The binder covered a mostly helical surface on the Bro-N domain of HI_1418, an uncharacterized protein from Haemophilus influenzae. On this surface, a hydrophobic patch of tyrosine, phenylalanine and isoleucine side chains was bordered by glutamates, lysines and arginines.

Target sequence: KNQIQFSTFNFKDLPVRVILDPKGEFWFCGTDVCHILGYTNSRKALQDHCKQGGVTKRYTPTKSADQEMTFINEPNLYRLIIKSRKPEAEPFEAWVFEEVLPQIRKTG

Starting sequence of the 89-residue minibinder: AKRAVRIAKRMASKQKKIYSNVEDDPEMIRLFSKIEKLLDKYEAAFAGVGEDDGLDSPEILKFLDLFVDLMNKIDKLLDKLMKERRAAQ

In silico complex, binder last:
């Protein structure tokens, strides 16, 4: 099982793309997370708040073609959540722990 | 800084709620004890700091690194325990 598992979850109609890699680690689309958490420049936010070892790029399916997107691991997701000044950080954090992680653990 | 600790406490509390539905595991108990002590220490340390003040300070960055490391260990252990439980059924 060396194949990446790809899932899309919805937080209030906003997509969050998630990958389960072959090692069992979860990766979250950085731009999707940044959009929800109110980081207007996702590239800058990921550079400023994430640790390099937890950032990777993957070709991600879209309706028209695969696109290269930046993904962050769980530790980096937590850093973005905690550093966000947007009120949506709290309900997003709740959703991740109550909906996303349990769902992925059931299928992984 | 206070807001960062408050959010971190909520994250740990939600994870502990999930753990309480799986099983008593000595290492999980140890990890939650560590994270709760960490949260108490930094809640006290930031008591005189504004809600969003010091978000780039060395102190908050150290708190984030320690907290995130413990949360990651808890998440991985929880995933392992849930997979073991599923396989046993």
């Amino acid at each position: 099982k060396n194949q990446i598992q790809f899932s899309t979850f919805n937080f209030k109609d906003l997509p969050v793309r998630v990958i389960l890699d072959p090692k069992g680690e979860f990766w979250f689309c950085g731009t999707d997370v940044c959009h929800i958490l109110g980081y207007t420049n996702s590239r800058k936010a990921l550079q400023d708040h994430c640790k390099q070892g937890g950032v990777t790029k993957r070709y991600t399916p879209t309706k028209s073609a695969d696109q290269e997107m930046t993904f962050i691991n769980e530790p980096n997701l937590y850093r973005l959540i905690i550093k966000s000044r947007k009120p949506e950080a709290e309900p997003f954090e709740a959703w991740v722990f109550e909906e996303v992680l349990p769902q992925i653990r059931k299928t992984g | 800084a206070k807001r960062a600790v408050r959010i971190a406490k909520r994250m740990a509390s939600k994870q502990k709620k999930i753990y309480s539905n799986v099983e008593d595991d000595p290492e999980m108990i140890r990890l939650f004890s560590k994270i709760e002590k960490l949260l108490d220490k930094y809640e006290a340390a930031f008591a005189g700091v504004g809600e969003d003040d010091g978000l780039d300070s060395p102190e908050i960055l150290k708190f984030l690194d320690l907290f995130v490391d413990l949360m990651n260990k808890i998440d991985k252990l929880l995933d392992k325990l849930m997979k073991e439980r599923r396989a046993a059924q």

At the start, binder helices 1 and 3 met target Y78, I82 and F97, and a binder loop lay against target K83 and R85. All structures and effects on binding were computed by a predictive model rather than measured. Each mutant was made from the running best and compared with it.

## Mutant 1: position 86

The substitution R to Y at position 86 was predicted to be neutral and was not kept. The arginine, late in helix 3, had only grazed target R105, K106 and G108, and the tyrosine found no stable partner, so there was probably little to lose here.

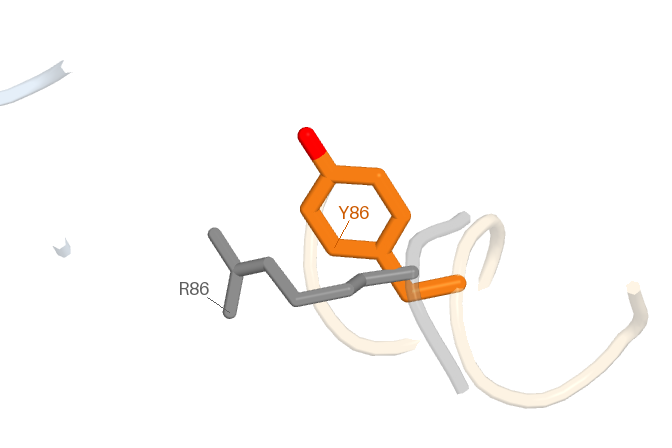
R to Y at position 86, with the old binder laid onto the new pose, the old side chain gray and the new one orange; target residues, blue in close-ups, are too distant to appear here. In every panel, a dashed line is a polar contact in that particular model; the text follows the consensus of the predictions, so the two can differ.

## Mutant 2: position 65

Predicted affinity decreased sharply with D to V at position 65, and the starting design remained the running best. The helix 3 aspartate had formed a salt bridge with target K51, which valine cannot do. The mutant could not be placed reliably on the target, so this explanation is only an inference.

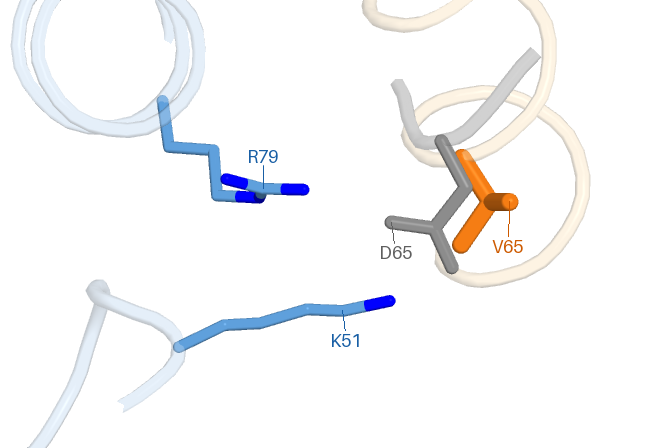
D to V at position 65, with target K51 and R79.

## Mutant 3: positions 52 and 75

Together, D to F at position 52 and D to N at position 75 were predicted to be beneficial, and both were carried forward. In the loop, a marginal contact with target R85 became packing and a backbone hydrogen bond. On helix 3, asparagine kept the hydrogen bond to target Y78 and gave up a salt bridge with target R105, but no longer placed a negative charge beside target E74. Either better packing or reduced repulsion could explain the gain.

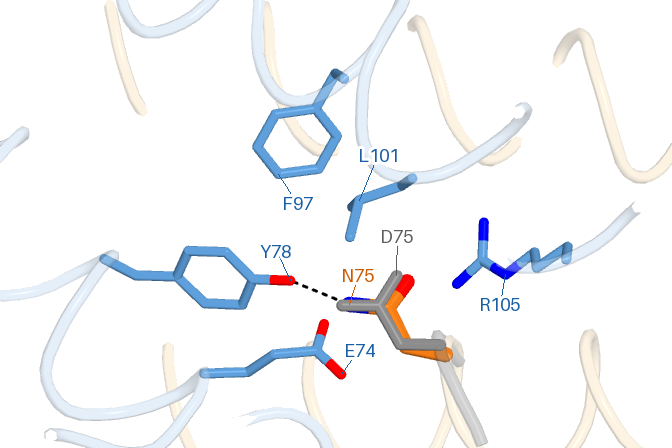
D to N at position 75, with target E74, Y78 and R105.

## Mutant 4: positions 11, 55 and 83

Combining M to F at position 11, L to Y at position 55 and K to S at position 83 was expected to hurt greatly, and none was kept. Phenylalanine touched the same target residues as methionine (Y78, I81, I82, E93 and F97), tyrosine added contacts with target I82, and serine lost a faint one with target G108. Nearby, binder K14 stopped packing against target A94 and F97. A rigid ring may have fitted the central patch less well than flexible methionine, although no substitution was tested alone.

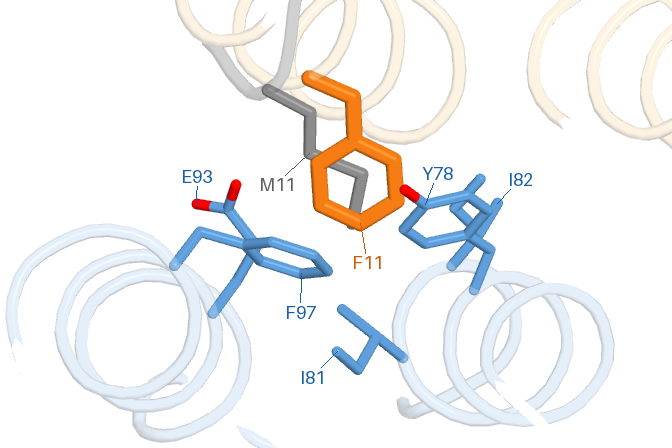
M to F at position 11, with target Y78, I81, I82, E93 and F97.

## Mutant 5: positions 33, 52 and 68

With S to K at position 33, F to D at position 52 and V to T at position 68, predicted affinity was essentially unchanged, and the running best stood. Position 33 made no lasting target contact. The restored aspartate kept the backbone hydrogen bond to target R85, while threonine traded packing against target P75 for a hydrogen bond to target R79. Binder F52 thus appeared dispensable, unless the other substitutions compensated.

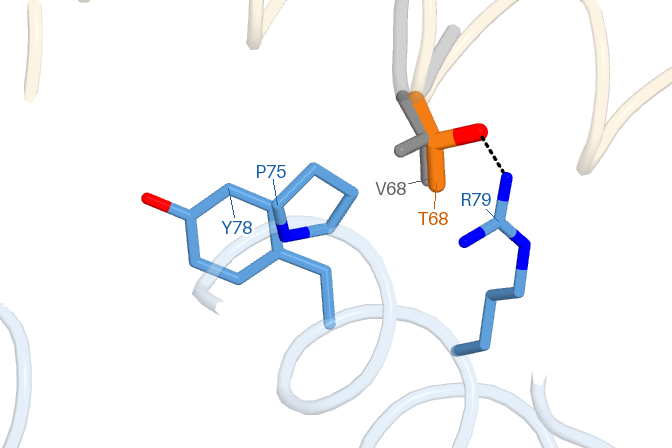
V to T at position 68, with target P75, Y78 and R79.

## Mutant 6: positions 15 and 79

The pair Q to L at position 15 and D to E at position 79 was predicted to be neutral and was set aside. Leucine rested against target F97, as glutamine had. The longer glutamate reached target K23 and E25, where repulsion from E25 may have offset the added packing.

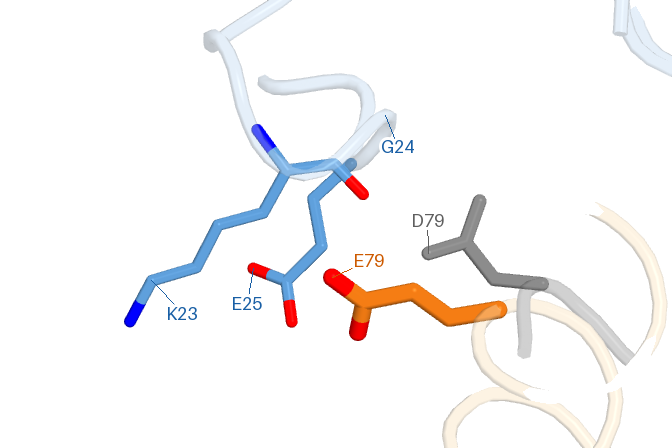
D to E at position 79, with the old binder laid onto the new pose, beside target K23, G24 and E25.

## Mutant 7: positions 7 and 56

Predicted affinity was lower with I to K at position 7 and D to Y at position 56, so neither was retained. Isoleucine had packed against target E90, whereas lysine hydrogen-bonded to the backbone of target I82 and S84. Tyrosine replaced a salt bridge to target K83 with contacts to target D48, H49 and K83. The new interactions apparently did not repay the lost packing and charge pairing.

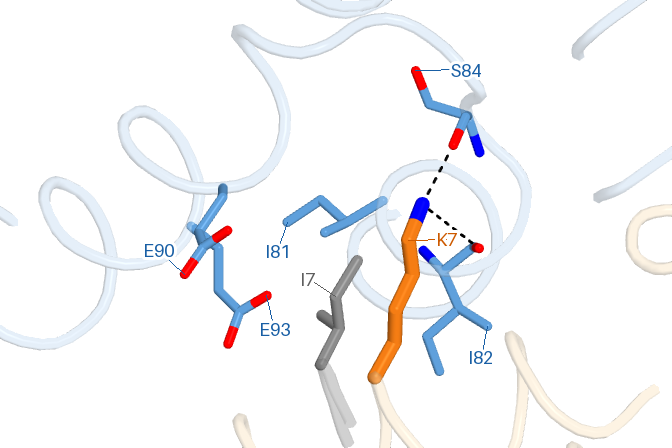
I to K at position 7, with target I82, S84 and E90.

## Mutant 8: positions 4, 10 and 18

A to G at position 4, R to S at position 10 and I to L at position 18 were jointly expected to help, and this mutant became the running best. Position 10 exchanged a salt bridge with target E90 for a hydrogen bond to target E93, which also gained one from the backbone of binder M11. Positions 4 and 18 still only brushed the target. Smaller side chains may have let helix 1 settle more favorably, but no single substitution could be credited.

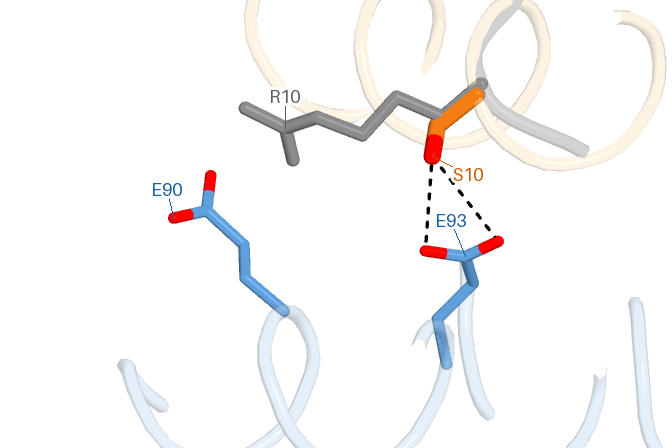
R to S at position 10, with target E90 and E93.

## Mutant 9: position 18

L to Q at position 18 left predicted affinity about the same and was not adopted. Leucine had scarcely reached target R105, while glutamine hydrogen-bonded to it and to the backbone of target F97. Such bonds at the rim may merely replace bonds to water.

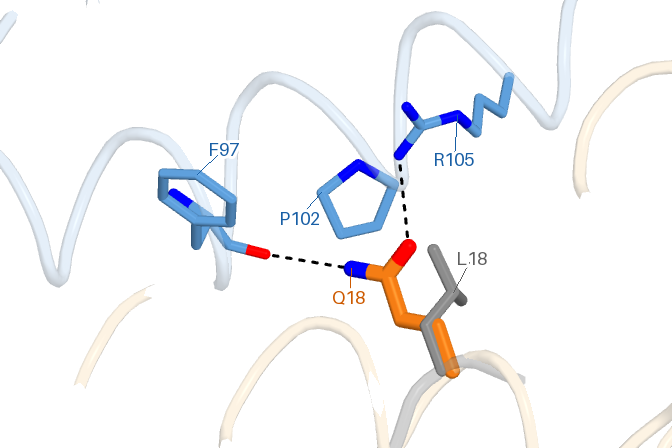
L to Q at position 18, with target F97, P102 and R105.

## Mutant 10: position 14

K to R at position 14 was predicted to be deleterious, though with some doubt, and lysine was retained. Arginine kept the salt bridge with target E93 and added one with target E98. However, binder M11 lost its backbone hydrogen bond to target E93, and binder M71 lost contact with target F97, suggesting that the larger side chain disturbed the neighboring fit.

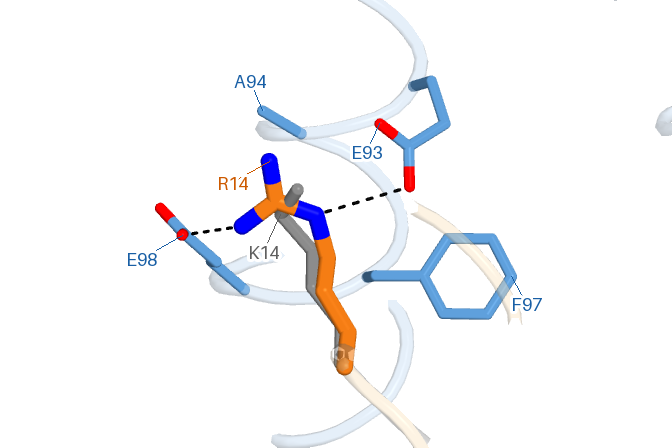
K to R at position 14, with target E93, A94, F97 and E98.

## Mutant 11: position 7

I to N at position 7 caused a large decrease in predicted affinity and was discarded. Like lysine earlier, asparagine bonded to the backbone of target I82 and S84, here giving up packing against target E90 and E93. Binder R3 and R6 also lost polar contacts. Both results suggested that this position favors a hydrophobic side chain, which can lie along the carbon portions of the glutamates.

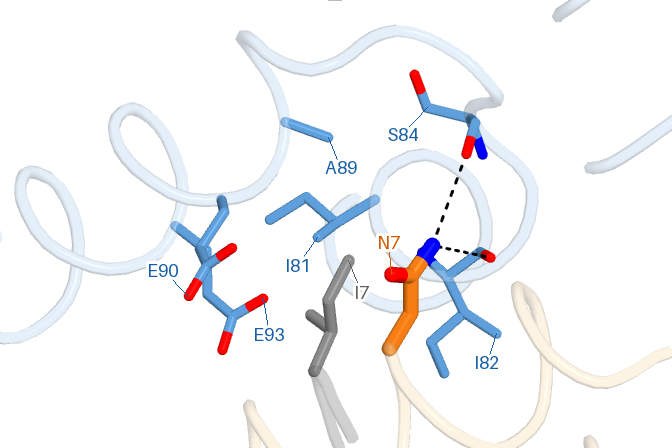
I to N at position 7, with target I82, S84, E90 and E93.

## Mutant 12: position 78

Predicted affinity increased with L to Y at position 78, which was carried forward. In the running best, the leucine had no persistent target contact, whereas the longer tyrosine reached target T107. Binder Y19 also gained a hydrogen bond to target R105, so the benefit may have come from extending this edge of the interface.

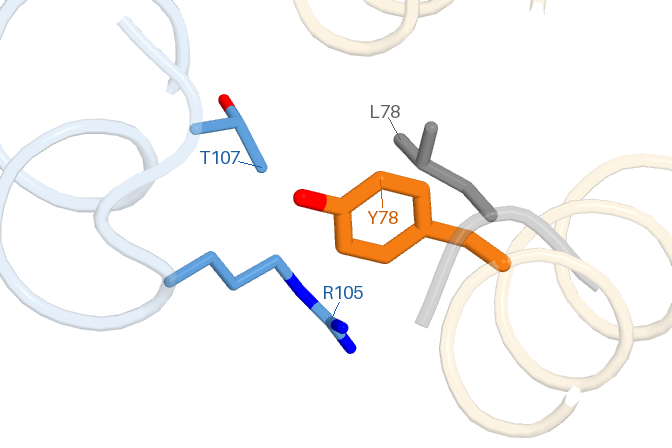
L to Y at position 78, with target R105 and T107.

## Mutant 13: position 72

N to D at position 72 was predicted to be neutral, leaving the running best in place. Both side chains lay against target P75. Salt bridges from binder D65 to target K51 and from binder K76 to target E25 disappeared, and the contacts did not explain why this cost so little.

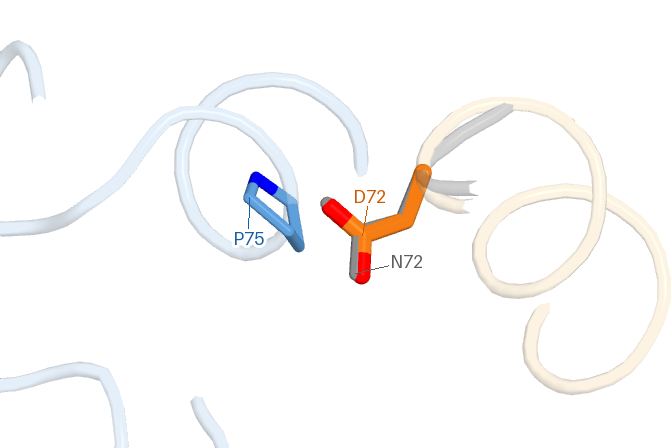
N to D at position 72, with target P75.

## Mutant 14: position 72

N to V at position 72 was expected neither to help nor to hurt, and asparagine stayed. Valine preserved the packing against target P75, which seemed to accept small side chains regardless of polarity.

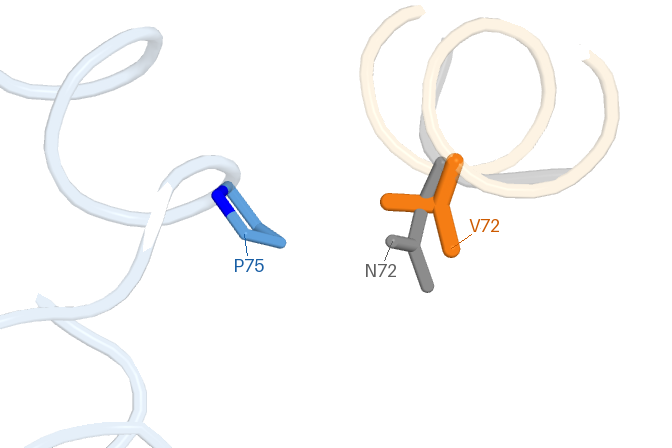
N to V at position 72, with target P75.

## Mutant 15: position 55

With L to W at position 55, predicted affinity was slightly higher, and the substitution was kept. Leucine had touched target R85 and made a backbone hydrogen bond to target K83, whereas tryptophan packed against target I82 and K83. Its broad ring may have covered the hydrophobic patch better, while loss of the salt bridge from binder D56 to target K83 perhaps limited the gain.

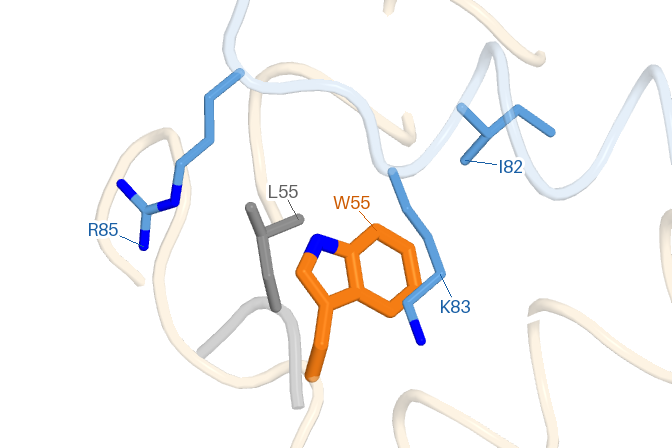
L to W at position 55, with target I82, K83 and R85.

## Overall design and target preferences

Mutant 15 was the best overall, with far higher predicted affinity than the start. It combined the substitutions of mutants 3, 8, 12 and 15.

Final sequence: AKRGVRIAKSMASKQKKLYSNVEDDPEMIRLFSKIEKLLDKYEAAFAGVGEFDGWDSPEILKFLDLFVDLMNKINKLYDKLMKERRAAQ

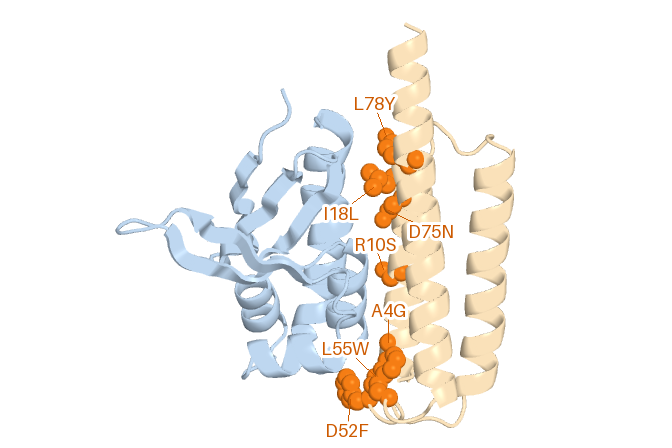
The final complex, with the target pale blue, the binder pale orange and side chains that differ from the start as orange spheres.

The predictions favored hydrophobic coverage of target Y78, I82 and F97. In the confidently modelled final interface, this came from binder I7, M11, W55, L64, F67 and M71. Around that core, they favored matched polar partners: binder S10 and K14 for target E93, acidic binder D65 near target K51, and neutral binder N75 bonding to target Y78 beside acidic target E74. The S10 and N75 substitutions were each tested only alongside others. Tyrosine at binder position 78 was expected to help, as was tryptophan at 55 to a slight degree, while positions 18, 72 and 86 were tolerant.

The predictions argued against a polar side chain at binder position 7 and valine at 65 and, less certainly, against arginine at 14 and phenylalanine at 11. Additional hydrogen bonds or salt bridges were generally not favored when they came at the expense of existing packing.